A helical minibinder against a cardiolipin synthase N-terminal domain-containing protein

The target, a cardiolipin synthase N-terminal domain-containing protein from Actinomycetes: MPKRTKKKWSDLTSGQQTVVLVVGCLQLSLAATAWTDLARRPAEEVNGSKAMWAAVIAVNFFGPIAYFARGRRIPPKQLSSPA

The starting binder, 80 residues long: NPLNIKLKLNLAKYFISYVAKYVVRTIDEVEERIKREKERGGGGERELEREERDIKIIKSIFISYYSFALKILDELLEDL

A model of the two together, with the target as the first chain:
Amino acid sequence: MPKRTKKKWSDLTSGQQTVVLVVGCLQLSLAATAWTDLARRPAEEVNGSKAMWAAVIAVNFFGPIAYFARGRRIPPKQLSSPA
Amino acid sequence: NPLNIKLKLNLAKYFISYVAKYVVRTIDEVEERIKREKERGGGGERELEREERDIKIIKSIFISYYSFALKILDELLEDL
């Protein structure tokens, strides 16, 4: 009887296990990029709370995409119109 | 084949550990910058305290997230 709560891992084929690991690594890479950007970005350039976005990135598979799509903003007083 | 999956898990673990080290180093650099700005006594201390609080929260969430991922990988390796 396995001691683990993750019996489903051993039920996967070798190919399925590979896909899960690759997708997981890609997700973690994207999450790391988002967290690095969030950490360096001043609060004025973040829509909402930095802590909220950190949690969103951690909990949601699409969290990093949402952060890059909606989480960043250009402060109005420092806005320089590029064109 | 348990040897192939063991190799894949070890590669994933090394990759995740490397990524985690890079992120933690970036966060630590931000914390050090904030500390230096507070010691200089420039204006904006309320903003600096907010930034310090935010970066500590971000670090805590990140450490928990990646520690959980690494724990899962270690448990899978023990299964083999």
């Amino acid at each position: 009887m396995p001691k683990r709560t993750k019996k489903k891992w051993s039920d996967l084929t070798s190919g399925q296990q590979t896909v899960v690991l690759v997708v997981g690594c890609l997700q973690l890479s994207l999450a790391a990029t988002a967290w690095t950007d969030l950490a360096r970005r001043p609060a004025e350039e973040v829509n909402g709370s930095k802590a909220m976005w950190a949690a969103v990135i951690a909990v949601n598979f699409f969290g990093p995409i949402a952060y890059f799509a909606r989480g960043r903003r250009i402060p109005p007083k420092q806005l320089s119109s590029p064109a | 084949n348990p040897l192939n999956i063991k190799l894949k898990l070890n590669l994933a673990k090394y990759f995740i550990s490397y990524v985690a080290k890079y992120v933690v180093r970036t966060i630590d650099e931000v914390e050090e910058r904030i500390k230096r700005e507070k010691e200089r006594g420039g204006g904006g201390e309320r903003e600096l305290e907010r930034e310090e609080r935010d970066i500590k929260i971000i670090k805590s969430i990140f450490i928990s997230y990646y520690s959980f991922a690494l724990k899962i990988l270690d448990e899978l390796l023990e299964d083999l």

The site is helical and largely nonpolar, running from target W9 past L21, C25 and L28 to W35, L38 and a group of alanines. Two binder helices lie against it. All structures and effects on binding described here are computed, not measured.

The first candidate combines I5P, I58K and Y65A. Binder I5, in the first helix, touches target Q17; in the second, I58 meets target L38, K50 and A54, and Y65 meets target L28, W35 and A58. Introducing these replacements sharply lowers predicted affinity, and no reliable bound arrangement emerges. A helical proline, a buried charge and a lost ring could each contribute.

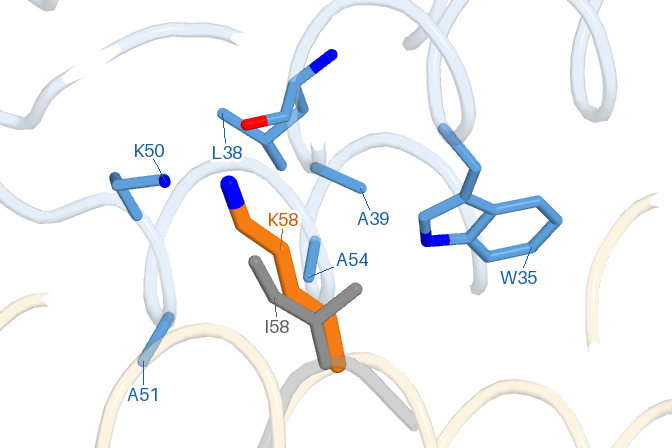
I58K is overlaid on the earlier pose near target W35, L38 and A54, with the old side chain gray, the new orange and target residues blue. Here and below, any dashes link polar atoms that lie close in one sampled model; the text follows the consensus of the predictions, so the two can differ.

Next come I27Q, I58F and I72D. Binder I27 grazes target A39, I58 rests by target L38, and I72 has no lasting partner. With these installed, the binder is expected to be inferior. Its placement is too uncertain for contacts to explain why.

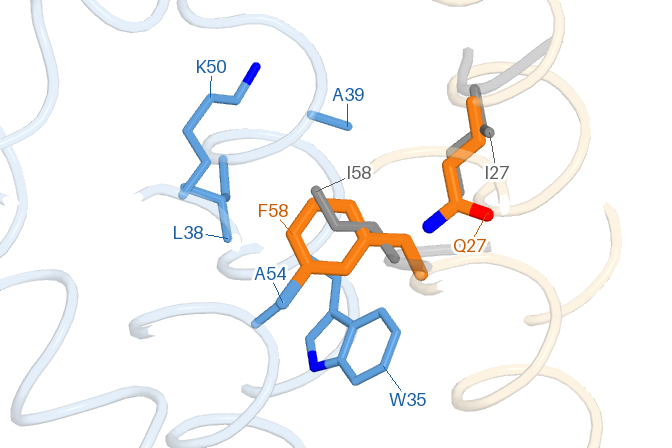
I58F and I27Q are shown with target W35, L38 and A39.

Y65K, Y66F and A69P alter the tyrosine on target W35, its unengaged neighbor, and an alanine skimming target L28. The candidate is modelled as roughly equivalent to the starting design, which remains the current lead. Binder K65 retains target W35 and hydrogen-bonds to the backbone of target A58, while F66 and P69 meet target L28. Gains may offset losses.

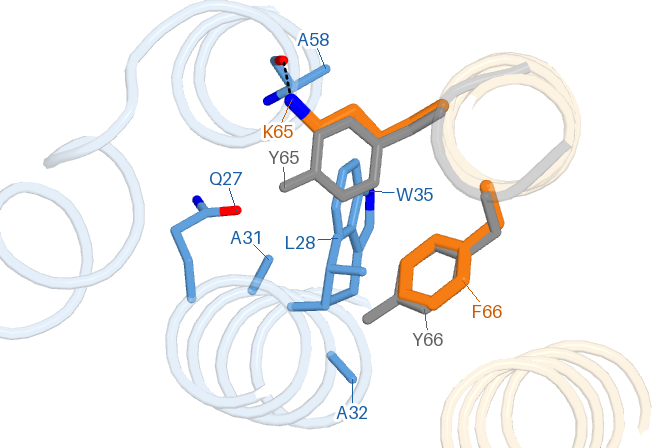
Y65K and Y66F are shown with target L28, W35 and A58.

F62A removes a second-helix ring that lies against target W35. Introducing it greatly raises predicted affinity, and this candidate becomes the current lead. Binder A62 still touches the tryptophan, I58 trades target K50 for W35, and I16 and V30 gain target C25 and A39, respectively. The smaller side chain probably lets both helices settle more snugly.

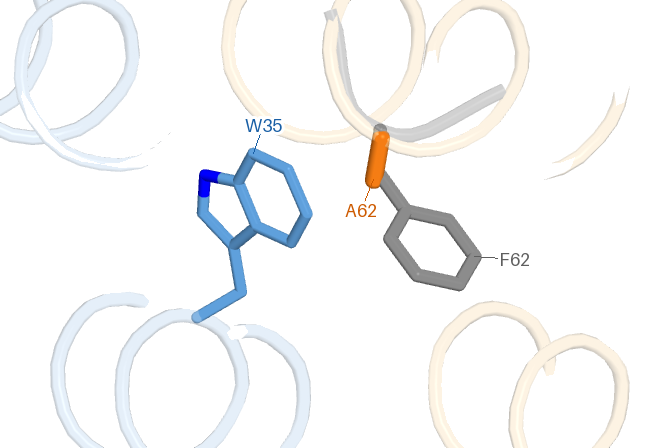
F62A is shown beside target W35.

I58F, now alone, replaces an isoleucine touching target W35, L38 and A54. With it installed, the binder is predicted to be superior and takes the lead. The ring keeps those partners and adds target A39, while binder Y22 gains a hydrogen bond to target R40. Phenylalanine seems to fill this nonpolar patch well; its earlier showing may reflect the accompanying replacements or the bulky binder F62.

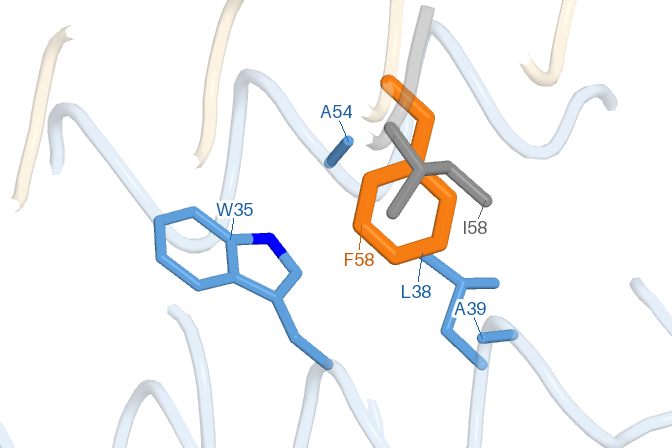
I58F is shown among target W35, L38, A39 and A54.

I61A shortens a second-helix residue resting on target A54 and A55. The candidate is modelled as a severely compromised binder. Alanine only brushes target W35 and A54, suggesting that the binder must supply the bulk where the target offers small side chains.

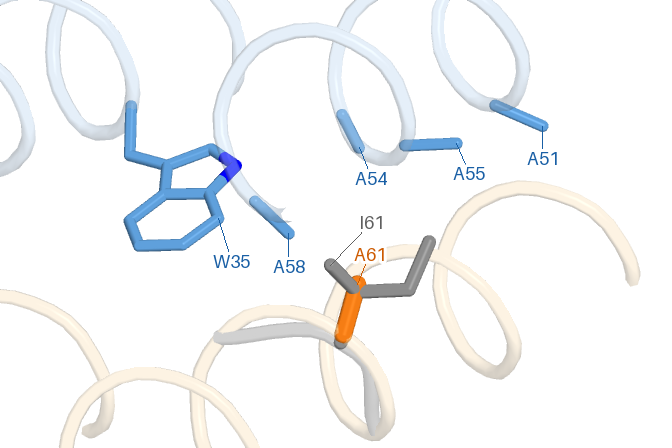
I61A is shown with target W35, A54 and A55.

I5V, F15L and F58N change the binder's contacts with target W9 and Q17, C25 and S29, and the W35 patch, respectively. Introducing them lowers predicted affinity steeply. Binder V5 keeps only target Q17, L15 disengages, and N58 hydrogen-bonds to target W35 but gives up L38 and A39. The new bond apparently cannot repay the combined loss of nonpolar packing.

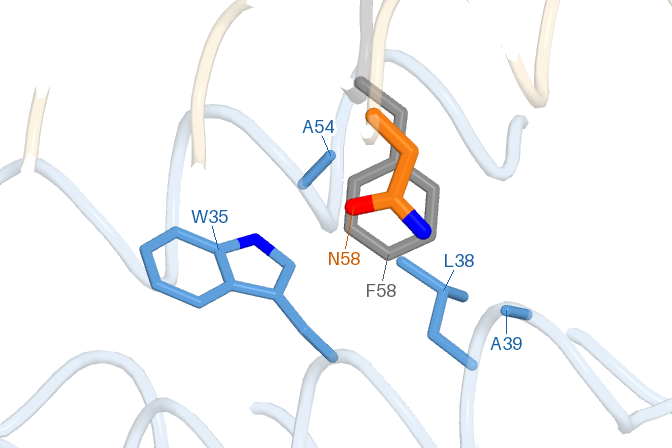
F58N is shown with target W35, L38, A39 and A54.

K8F replaces a first-helix lysine that hydrogen-bonds to target T18. With it installed, the binder is expected to be weaker. The ring lies against target T18, L21 and V22, but the hydrogen bond disappears and binder F15 leaves target C25. These losses probably outweigh the added packing.

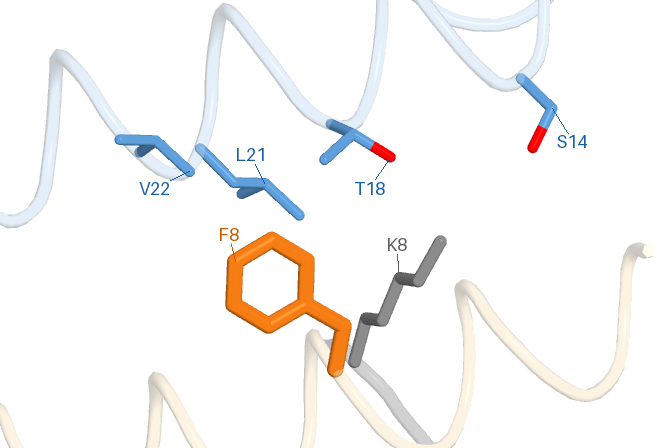
K8F is shown with target T18, L21 and V22.

Y65D, E75D and D79A come together. Binder Y65 covers target L28, A31, W35 and A58, E75 has no regular partner, and D79 touches target K6. The candidate is computed to bind less well. Binder D65 retains only target W35, A79 loses contact, and Y66 loses a hydrogen bond to the backbone of target A32. A short carboxylate plausibly suits the nonpolar surface poorly, though its effect is not isolated.

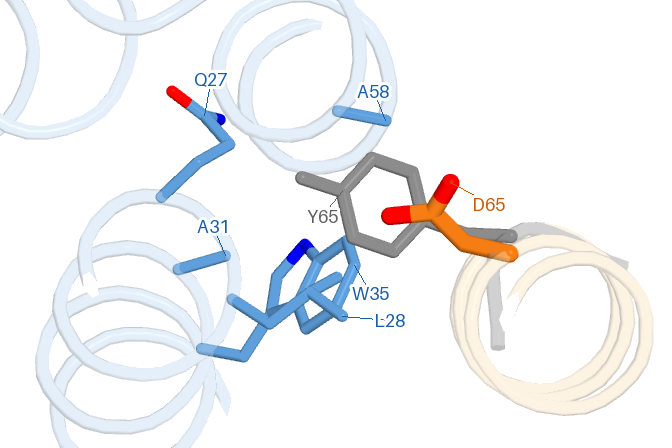
Y65D is shown with target L28, A31, W35 and A58.

V19A trims a first-helix valine in light contact with target L28 and A32. Introducing it lowers predicted affinity. Alanine grazes only target A32, so the valine may fill useful space, although such faint contacts explain little.

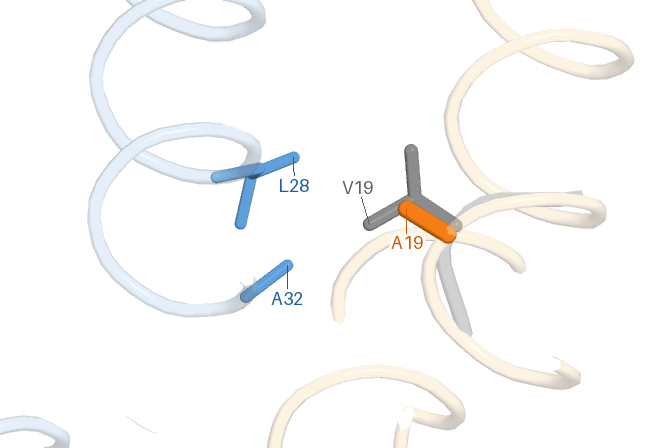
V19A is shown with target L28 and A32.

I5M, F58I and Y65K replace the isoleucine on target W9 and Q17 and two rings flanking target W35. With all three installed, the binder is predicted to be superior and becomes the current lead. Binder M5 touches target Q17, I58 meets target W35, L38, K50 and A54, and K65 lies along target L28 and W35 while hydrogen-bonding to the backbone of target A58. Binder V23 and T26 also gain target T36. Lysine's nonpolar stem and polar tip may suit this spot, but no single replacement can take the credit.

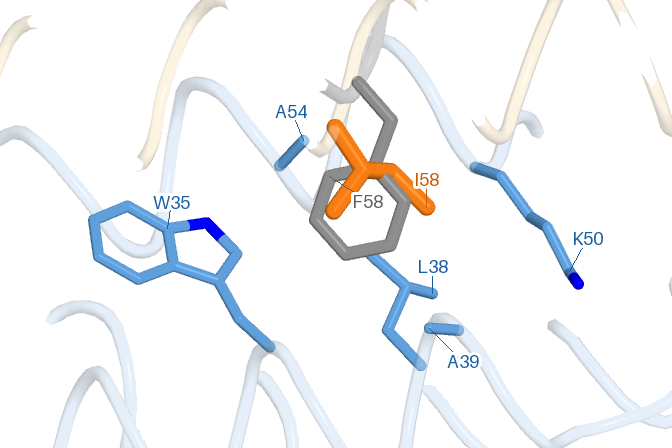
F58I is shown with target W35, L38, K50 and A54.

A12V, I16E and A62I alter an alanine skimming target L21 and C25, an isoleucine on target C25 and L28, and the alanine on target W35. The candidate is modelled as a far poorer binder. Binder V12 engages its partners more fully, but E16 loses target C25, and Y22 and V23 leave target T36. Charge beside target L28 and renewed bulk against W35 are both plausible causes.

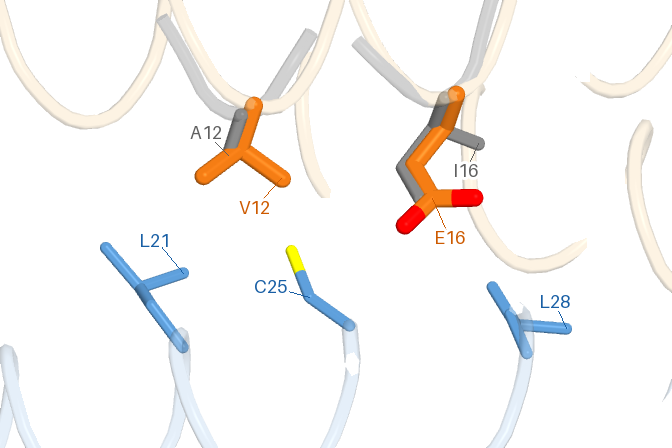
I16E and A12V are shown with target L21, C25 and L28.

L9Y enlarges a first-helix leucine touching target W9 and L21. Introducing it leaves predicted affinity about the same, and it is not carried forward. Tyrosine keeps both partners and adds a hydrogen bond to target W9, which may merely replace one to water.

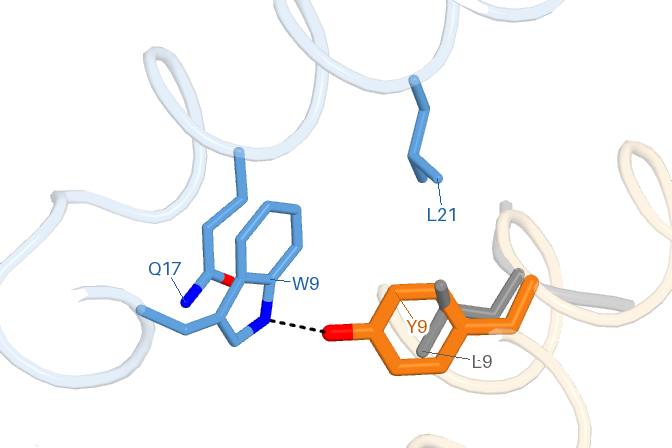
L9Y is shown with target W9 and L21.

I27A shortens a first-helix residue that just reaches target A39. With it installed, the binder is expected to be equivalent, so the current lead stands. The contact fades, while binder I58 picks up target A39 and Y22 hydrogen-bonds to target R40. Binder position 27 appears peripheral.

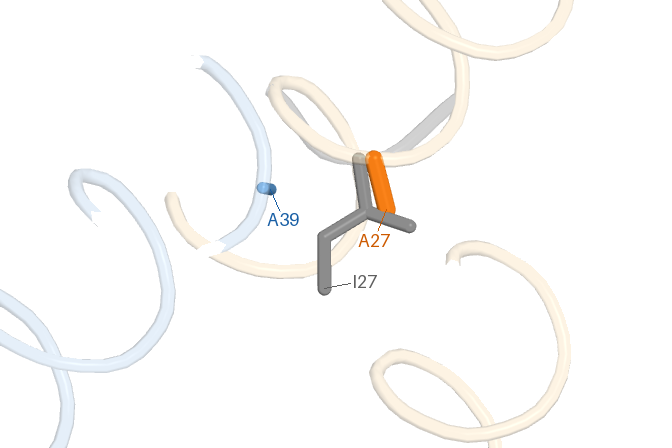
I27A is shown near target A39.

F15M, I55V and K65V change the ring on target C25, the isoleucine on target A39, and the lysine bonded to target A58. The candidate is modelled as a compromised binder. Binder M15 keeps its partner, V55 scarcely reaches its own, and V65 touches target W35 and A58 without the hydrogen bond. The valines' shorter reach may be responsible.

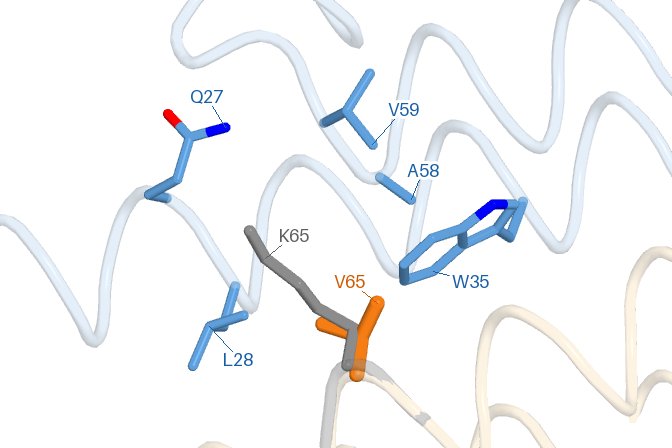
K65V is shown with target L28, W35 and A58.

Y22F, Y66I and L76F follow. Binder Y22 touches target T36 and L76 touches target W9, while Y66 lies on target L28 and W35 and hydrogen-bonds to the backbone at L28 and A32. Introducing the three lowers predicted affinity. Both phenylalanines keep their partners, but binder I66 retains only target W35, making the loss of that tyrosine a likely, though unproven, cause.

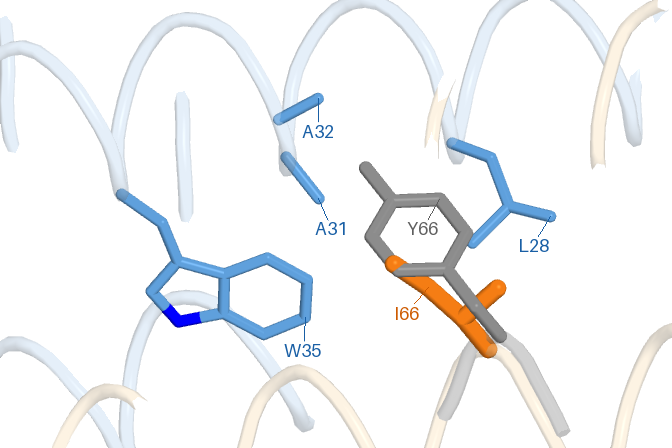
Y66I is shown with target L28, A32 and W35.

L9K, I16M and A69V replace the leucine on target W9 and L21, the isoleucine on target C25 and L28, and an alanine grazing target L28. With these installed, the binder is predicted to be far inferior. Binder K9 loses target L21, M16 adds target G24, and V69 presses on target L28. Charge in a nonpolar patch, or crowding around target L28, could account for this.

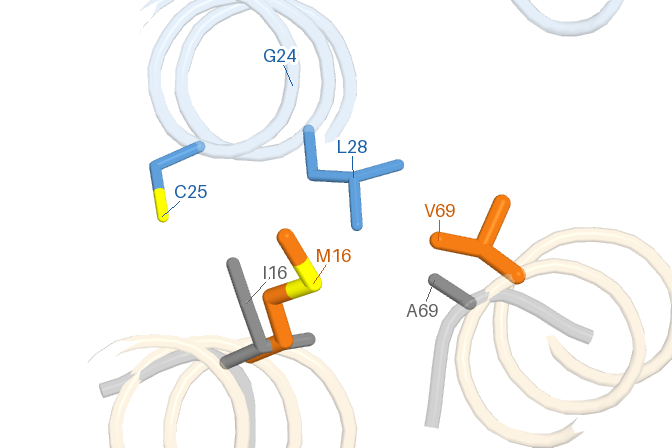
I16M and A69V are shown with target G24, C25 and L28.

A69S adds a hydroxyl to that same second-helix alanine beside target L28. The candidate is modelled as equivalent to the current lead and is not adopted. Serine makes similarly slight contact and is probably small enough to fit, although binder V23 loses target T36.

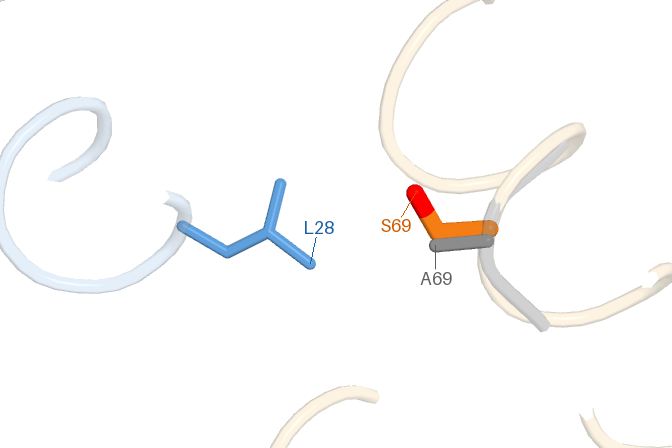
A69S is shown beside target L28.

The best design carries I5M, F62A and Y65K, with position 58 back at isoleucine. It has a confidently modelled interface and is predicted to bind far better than the starting design.

Its sequence: NPLNMKLKLNLAKYFISYVAKYVVRTIDEVEERIKREKERGGGGERELEREERDIKIIKSIAISKYSFALKILDELLEDL

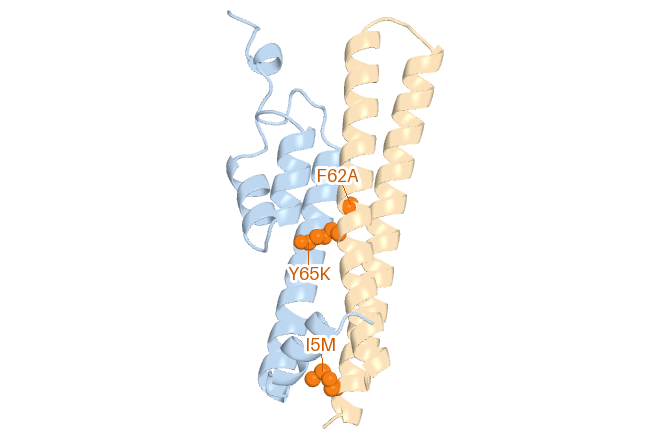
The whole final complex shows the target in pale blue and the binder in pale orange, with the I5M, F62A and Y65K side chains as orange spheres.

The predictions favor a close fit around target W35: a small alanine at binder position 62, a substantial nonpolar side chain at 61, and isoleucine or phenylalanine at 58. Along the first helix they favor valine at 19 and a lysine at 8 that bonds to target T18. On the weaker evidence of combined replacements, they also favor nonpolar packing from binder positions 9, 15 and 16, lysine or tyrosine at 65, and a tyrosine at 66 that reaches the target backbone. The binder tolerates tyrosine at 9, alanine at 27 and serine at 69. The changes to avoid are bulk at 62, trimming 19 or 61, and trading the lysine at 8 for a ring, and probably also charge at 9, 16 or 58 and short side chains at 65.